# Editing a nanobody against a Suppressor of fused-like protein

The starting design is a 112-residue nanobody that sits against its target, a Suppressor of fused-like domain-containing protein from Bacillaceae, using all three CDRs and part of its framework. The structures here are computed, so every effect on binding is a prediction rather than a measurement.

Target sequence: MWPFKKRQKVSGSGAPVYKYESKETKFEGVRDYDFEAKEKFEHHIETYIGKINGVFHEIVSNLVHLDVYHVAPTPEKPFHTLVTHGMSDLAMDVPPGAEDWRFAELVCFLPKEYDISDDAFQDDRNYWPIGNLKFLARFPHEYNTWLAYGHTLQNGNPIQPFTSGTKLCASLLIPPTIVDGKFFSLKVRDDKNIFIYNVMPIYKEEMDYKMEHGVDNLCERFDLFGVNDIYNLNRMNTCK

Starting nanobody: EVQLVESGGGLVQAGGSLRLSCVASGINARLNSMAWYRQPPGNERDWVATIMYRRTFYADSVKGRFTVSRDNAKNTLYLQMNSLEPEDTATYYCWDFSEVIWGQGTLVTVSS

Predicted complex (target, then binder):
Amino acid sequence: MWPFKKRQKVSGSGAPVYKYESKETKFEGVRDYDFEAKEKFEHHIETYIGKINGVFHEIVSNLVHLDVYHVAPTPEKPFHTLVTHGMSDLAMDVPPGAEDWRFAELVCFLPKEYDISDDAFQDDRNYWPIGNLKFLARFPHEYNTWLAYGHTLQNGNPIQPFTSGTKLCASLLIPPTIVDGKFFSLKVRDDKNIFIYNVMPIYKEEMDYKMEHGVDNLCERFDLFGVNDIYNLNRMNTCK
Amino acid sequence: EVQLVESGGGLVQAGGSLRLSCVASGINARLNSMAWYRQPPGNERDWVATIMYRRTFYADSVKGRFTVSRDNAKNTLYLQMNSLEPEDTATYYCWDFSEVIWGQGTLVTVSS
Repeated sequence: MWPFKKRQKVSGSGAPVYKYESKETKFEGVRDYDFEAKEKFEHHIETYIGKINGVFHEIVSNLVHLDVYHVAPTPEKPFHTLVTHGMSDLAMDVPPGAEDWRFAELVCFLPKEYDISDDAFQDDRNYWPIGNLKFLARFPHEYNTWLAYGHTLQNGNPIQPFTSGTKLCASLLIPPTIVDGKFFSLKVRDDKNIFIYNVMPIYKEEMDYKMEHGVDNLCERFDLFGVNDIYNLNRMNTCK
Repeated sequence: EVQLVESGGGLVQAGGSLRLSCVASGINARLNSMAWYRQPPGNERDWVATIMYRRTFYADSVKGRFTVSRDNAKNTLYLQMNSLEPEDTATYYCWDFSEVIWGQGTLVTVSS
């Protein structure tokens, strides 16, 4: 009686088979076309925010190549800045009359104490600001729509907090308020202006208030309660 | 339904000043992000100025001469135009980002 050897999963245990999107990409043409736009965008960040210290790459995108640039805190700007690049390589699907607003990028500001190390970012509970930026930057292109001032997106369906220990559960797009206002817009060419929206995490009650009373009234409540652009998971709910 | 109504246009000599108003009216009318556009005769509509929350933004051609502002109590957007030039001749429109609504326009003519 001869022993029957079970086959090992040799190919299964060897390496994951990475399957890059095999579709013909226009990234080479877009990258070549937008190289000047990329240089102007990087210069814009360095002018109004500070030196770019790092880049978080997104490898998998069918429509755009998306990066998140990092600017580290300084004594004058004591916060981390995360800003998308690549969302504006494709025009958003805007309603008639909104054509001037079809190119956007996104920014968020984290406390200087926020742990942006590679080790800390292996935990999704800590990585969520980058994950949210990347999701929002793809959203208008994947859903054939647009993002602009005062727009809100809830986190998940049903709505869920962004991470443990907070009830912040939606994103609001507003102009950045803690940096020079000239950061908000960049003219690349006569037919391309890029608008850079601050992604502000908000509470459900604040989202409901904005839908009822408008974004400017919500922003007035933020001012009244001392709420600014810098992420704070335990900030006061201004509409509770 | 929200409606936008511009007023304050007219004939003015070069170097002069004019203040345009845009009133938001209708059921639940509220000012949101607002912009001024202009359409010179025979040309496309051009962006002029935008107000978003506490930030203002201007086209290069009007920067330093025009000021956008608003009075939320009156649901009114203003465009103060100073040092007017013949090239500023246009129909001026206000526009609301949230509703994607145009006003009906007010004509500004700047004579030499």

Numbering runs sequentially along each chain, without an antibody scheme. The target's Trp101 lies among binder Thr50, Met52, Trp95 and Phe97, and binder Tyr37 hydrogen-bonds to it and to target Asp100. Binder Met52 also reaches target Tyr149, Pro175 and Phe184. Along an acidic helical stretch of the target, Asp216 and Asp223 form salt bridges with binder Arg70 and Arg54, respectively.

Each step edits the best design so far, which I call the template.

## Step 1: Thr50Phe and Tyr53Gln

In the Thr50Phe, Tyr53Gln variant, the binder's predicted hold on the target is weaker. In the template, binder Thr50 rests on target Trp101, while binder Tyr53 lies against target Cys219 and hydrogen-bonds to target Asp223. Phenylalanine may crowd the tryptophan, and glutamine lacks tyrosine's flat packing face, but the variant cannot be placed reliably enough to tell.

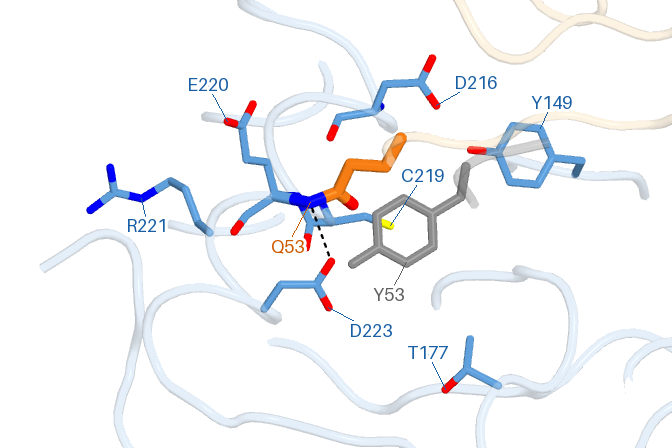
Tyr53Gln, with the old side chain gray, the new one orange and target residues blue, including Tyr149, Cys219 and Asp223. Dashes in these pictures mark polar contacts in a single prediction; the text follows the consensus of the predictions, so the two can differ.

## Step 2: Leu31His and Val100Tyr

If you make Leu31His and Val100Tyr, predicted binding goes down. Binder Leu31 only grazes target Asp216, whereas binder Val100 sits against target Pro95. A tyrosine could be too large for that spot, although the new arrangement is uncertain and either edit could be responsible.

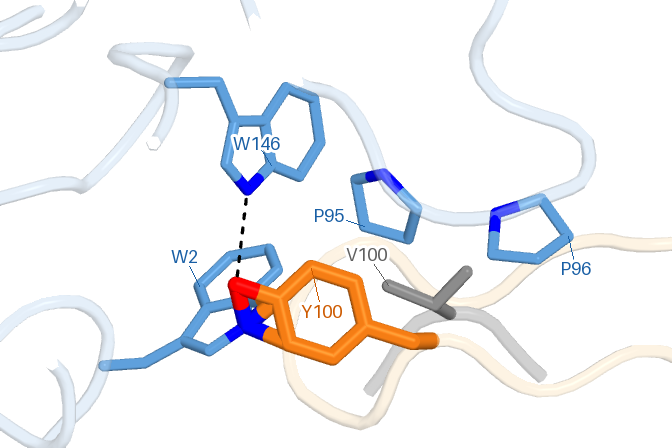
Val100Tyr with target Trp2, Pro95, Pro96 and Trp146.

## Step 3: Asn32Asp, Trp95Phe and Val100Thr

After Asn32Asp, Trp95Phe and Val100Thr, the binder is expected to bind more loosely. Binder Asn32 skims target residues 214 to 216, and binder Trp95 covers target Gly97, Ala98 and Trp101. No dependable geometry emerges, but shrinking that ring while putting a hydroxyl beside target Pro95 plausibly erodes the nonpolar packing of CDR3.

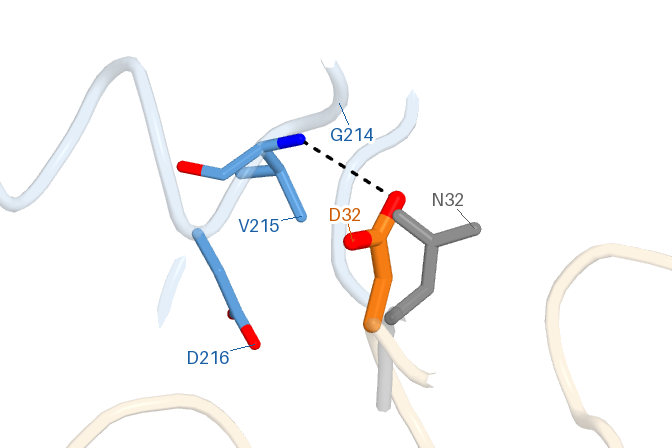
Asn32Asp beside target Gly214, Val215 and Asp216.

## Step 4: Tyr53Met

After Tyr53Met, the modelled binder holds the target more loosely than the template does. Where the methionine settles is unclear, but this lone edit points to the value of the tyrosine. Its ring against target Cys219 and its hydrogen bond to target Asp223 probably suit this partly polar surface better than a flexible thioether does.

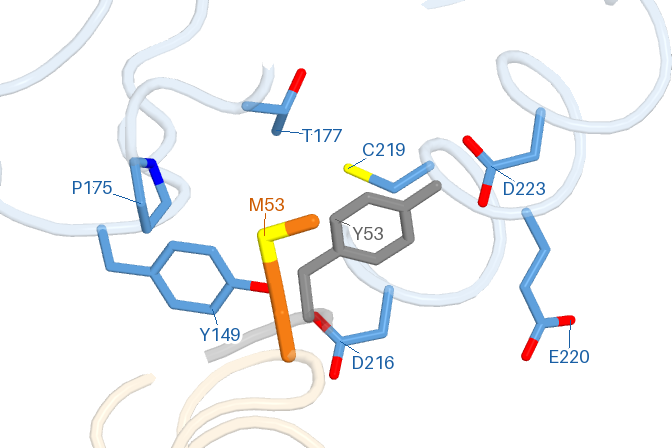
Tyr53Met among target Tyr149, Cys219, Glu220 and Asp223.

## Step 5: Asn32Asp and Phe57Tyr

According to the prediction, the Asn32Asp, Phe57Tyr variant binds better than the template. Where asparagine made only glancing contact, binder Asp32 settles against target Gly214 and Val215 and hydrogen-bonds to the latter's backbone. Binder Arg30 gains contact with target Gly214, and binder Tyr57 keeps the old ring's place on target Phe184.

A carboxylate is a good partner for a backbone amide, which may outweigh repulsion from nearby target Asp216, though the credit cannot be divided between the edits. Both enter the template.

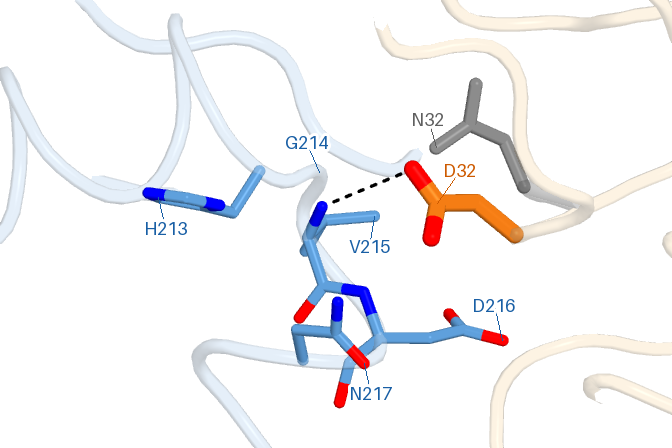
Asn32Asp alongside target residues His213 through Asn217.

## Step 6: Val100Tyr

Introduced into the new template, Val100Tyr produces a large predicted loss in binding. Binder Val100 now touches both Pro95 and Trp146 of the target. The variant has no trustworthy placement, but with the edit isolated, I infer that this space takes a compact side chain more readily than a phenol ring.

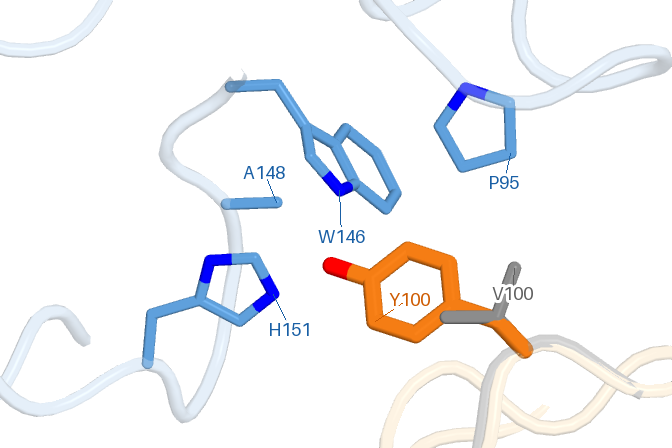
Val100Tyr laid onto the earlier design's pose, with target Pro95, Trp146, Ala148 and His151.

## Step 7: Thr50Glu

In the Thr50Glu variant, the computed hold on the target is much weaker. Binder Thr50 belongs to the cluster around target Trp101. The glutamate's contacts are unresolved, but a longer, charged side chain would probably be costly to bury there, since it must give up water.

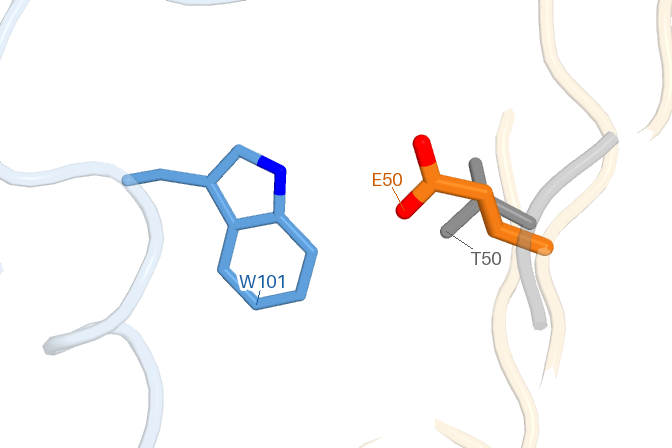
Thr50Glu next to target Trp101.

## Step 8: Arg30Asn and Arg54Leu

If you make Arg30Asn and Arg54Leu, predicted binding drops sharply. Binder Arg30 lies along target His213 and Gly214, and binder Arg54 pairs with target Asp223. Leucine cannot keep that salt bridge, and removing both positive charges may suit this acidic region poorly. Without a settled structure or separate edits, I cannot say which matters more.

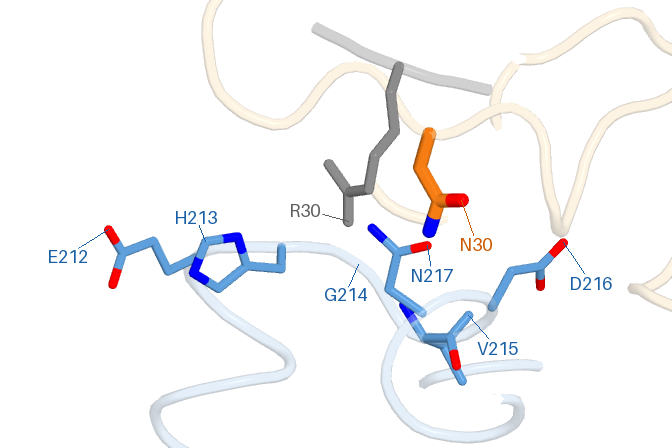
Arg30Asn superimposed on the earlier design's pose, with target residues Glu212 through Asn217.

## Step 9: Tyr57Arg

After Tyr57Arg, the binder is expected to bind far more loosely. Both phenylalanine and tyrosine at binder position 57 lean on target Phe184. The arginine variant cannot be positioned with confidence, but the result suggests that this patch prefers an aromatic ring to a flexible, charged partner.

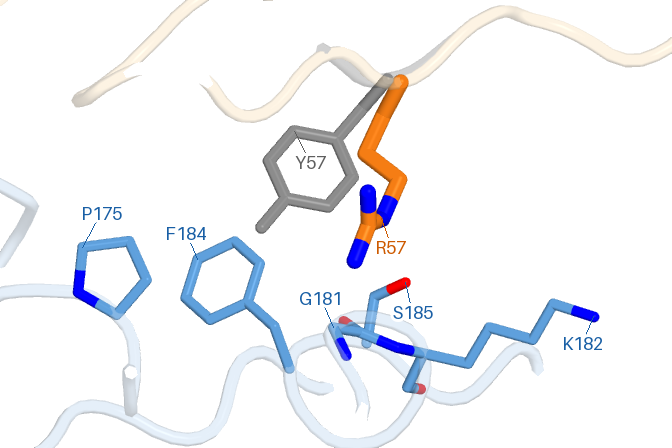
Tyr57Arg overlaid on the earlier design's pose, with target Pro175, Lys182 and Phe184.

## Step 10: Arg30Gly, Ser33Thr and Arg55Lys

After Arg30Gly, Ser33Thr and Arg55Lys, the modelled binder holds on much more loosely than the template does. Glycine removes the side chain that lay on target His213, and threonine adds bulk where binder Ser33 meets target Tyr149. Lysine may not reproduce the hydrogen bonds from binder Arg55 to the backbone of target Pro176 and Val179. Any of these could contribute, and the variant's geometry is too uncertain to decide.

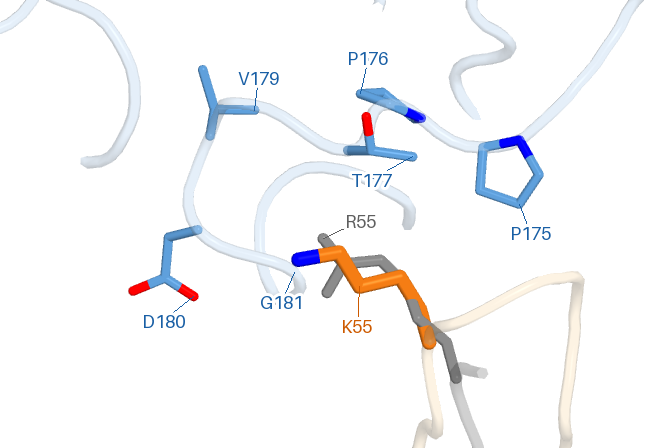
Arg55Lys near target Pro176, Thr177, Val179 and Gly181.

## Step 11: Met52Ala and Tyr53Phe

The prediction has the Met52Ala, Tyr53Phe variant binding far worse than the template. Binder Met52 spans target Trp101, Tyr149, Pro175 and Phe184, so alanine probably leaves a hollow. Phenylalanine at binder position 53 also lacks the hydroxyl to offer target Asp223. Both explanations rest on the template, since the variant finds no convincing fit.

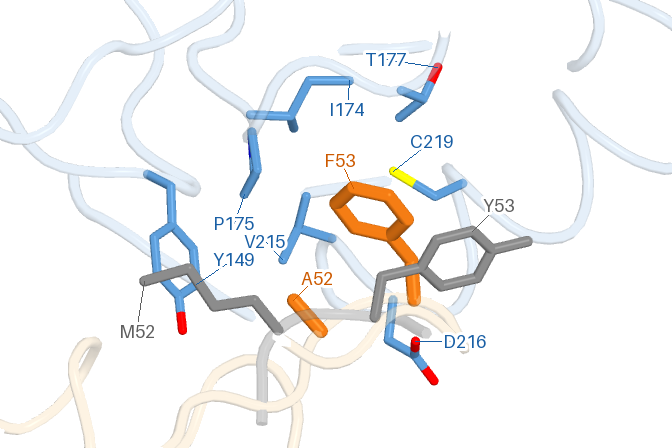
Tyr53Phe and Met52Ala with target Tyr149, Pro175, Asp216 and Cys219.

## Step 12: Ser33Gly

Introduced into the template, Ser33Gly produces a large predicted gain in binding. Binder Ser33 pressed against target Tyr149, whereas glycine only brushes that ring and target Asp216. Elsewhere, binder Trp95 gains packing against target Gly97 and a hydrogen bond to its backbone.

The serine may have been holding the surfaces apart, or glycine's backbone freedom may let the nanobody seat better. Either way, a side chain that touches the target is not necessarily helping. Gly33 joins the template.

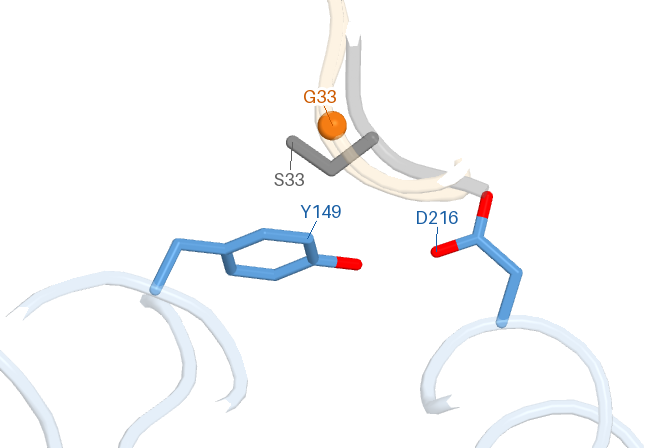
Ser33Gly with target Tyr149 and Asp216.

## Step 13: Asp32Tyr and Tyr53Asn

In the Asp32Tyr, Tyr53Asn variant, the predicted hold is much weaker. Binder Tyr32 contacts target Tyr149, Gly150 and Val215, with a backbone hydrogen bond to Tyr149, but loses the aspartate's bonds to the backbone of target Val215 and Asp216. Binder Asn53 keeps its backbone bond to target Tyr149 and still touches Cys219, yet gives up target Asp216, Glu220 and Asp223. The new contacts apparently cannot make up for those lost along the helix.

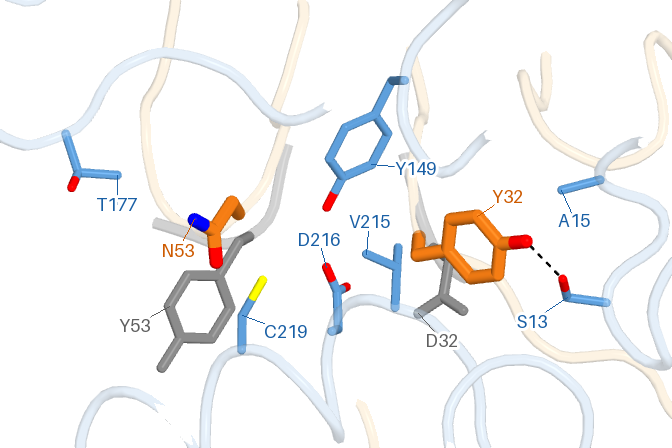
Asp32Tyr and Tyr53Asn among target Tyr149, Val215, Asp216 and Cys219.

## Step 14: Asp32Asn and Gly33Ser

If you make Asp32Asn and Gly33Ser, restoring both starting residues, computed binding falls steeply. Binder Asn32 loses the hydrogen bonds to the target backbone, binder Ser33 returns to target Tyr149, and binder Trp95 lets go of target Gly97. This mirrors step 12 and supports a link between position 33 and the seating of CDR3, though it does not isolate the aspartate's share.

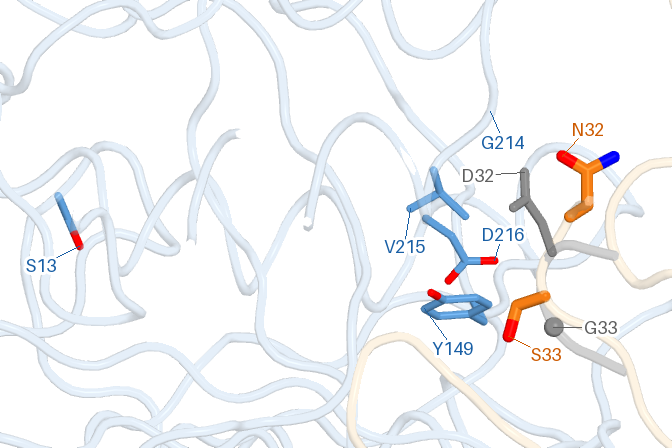
Asp32Asn and Gly33Ser with target Tyr149, Gly214, Val215 and Asp216.

## Step 15: Asp32Leu and Ser98Gly

After Asp32Leu and Ser98Gly, the binder is expected to bind more loosely. Binder Leu32 makes only faint contact with target Tyr149 and Asp216, and binder position 98 has no persistent partner before or after. Binder Asn72 gains a hydrogen bond to target Glu220. Losing the aspartate's bonds to the target backbone is the likelier cause, although glycine could also loosen CDR3.

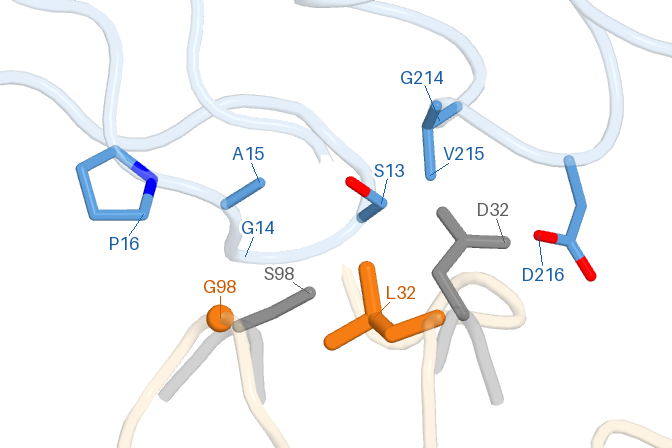
Asp32Leu and Ser98Gly with target residues Ser13 through Pro16 and Gly214 through Asp216.

## Step 16: Met52Leu, Arg55Trp and Phe97Met

After Met52Leu, Arg55Trp and Phe97Met, the modelled binder holds the target more tightly than the template does. Binder Arg55 hydrogen-bonded to the backbone of target Pro176, Thr177 and Val179; the tryptophan instead lies against target Ile174, Pro175, Thr177 and Cys219. Binder Leu52 keeps target Tyr149, Pro175 and Phe184 but leaves Trp101, while binder Met97 retains target Trp101 and adds Tyr149.

Binder Tyr53 also gains a backbone hydrogen bond to target Asp216, and binder Lys63 comes near the like-charged target Lys182. Burying more nonpolar surface may repay the lost arginine bonds, but no single edit can claim the gain. All three are kept.

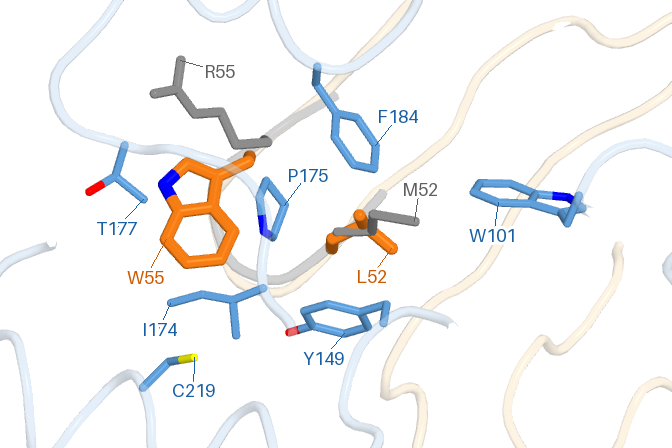
Arg55Trp and Met52Leu among target Trp101, Tyr149, Ile174, Pro175, Phe184 and Cys219.

## The resulting design

The step 16 variant is the best overall and is predicted to bind far better than the start. It carries Asn32Asp, Ser33Gly, Met52Leu, Arg55Trp, Phe57Tyr and Phe97Met.

Final sequence: EVQLVESGGGLVQAGGSLRLSCVASGINARLDGMAWYRQPPGNERDWVATILYRWTYYADSVKGRFTVSRDNAKNTLYLQMNSLEPEDTATYYCWDMSEVIWGQGTLVTVSS

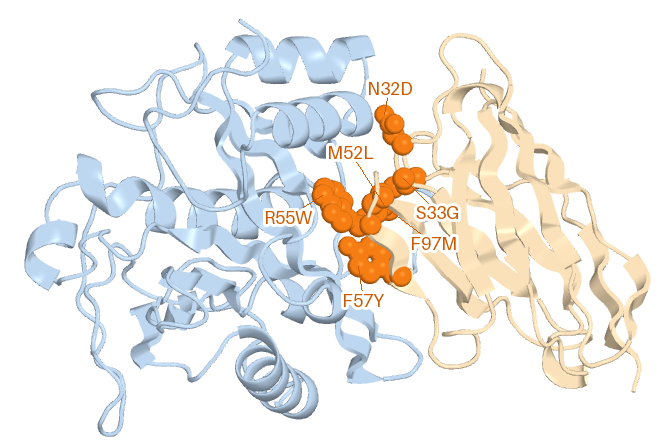
The whole final complex, with the target pale blue, the binder pale orange and side chains that differ from the start as orange spheres.

## What this target wants from a binder

In CDR1, the predictions favor glycine at binder position 33, beside target Tyr149, the clearest gain from a single edit. They also favor aspartate at 32, bonded to the backbone of target Val215, although that position always changed alongside others.

Along the target's acidic helix, the favored binder keeps Tyr53 for packing and hydrogen bonding, with Arg30, Arg54 and Arg70 supplying positive charge. The target surface around Pro175 and Phe184 appears to suit a substantial hydrophobic residue at binder position 52 and an aromatic ring at 57. Binder Trp55 is favored there in combination with Leu52 and Met97.

Around the target's Pro95 to Trp101 loop, the predictions favor compact binder residues at 50 and 100, alongside Tyr37, Trp95 and Met97. Binder Tyr37 and Arg70 were never edited, so their case rests on contacts alone.

The clearest things to avoid in the binder are glutamate at 50, methionine at 53, arginine at 57 and tyrosine at 100, each of which lowers predicted binding by itself. Combined edits also argue, less directly, against trimming position 52 to alanine or removing the arginines at 30 and 54.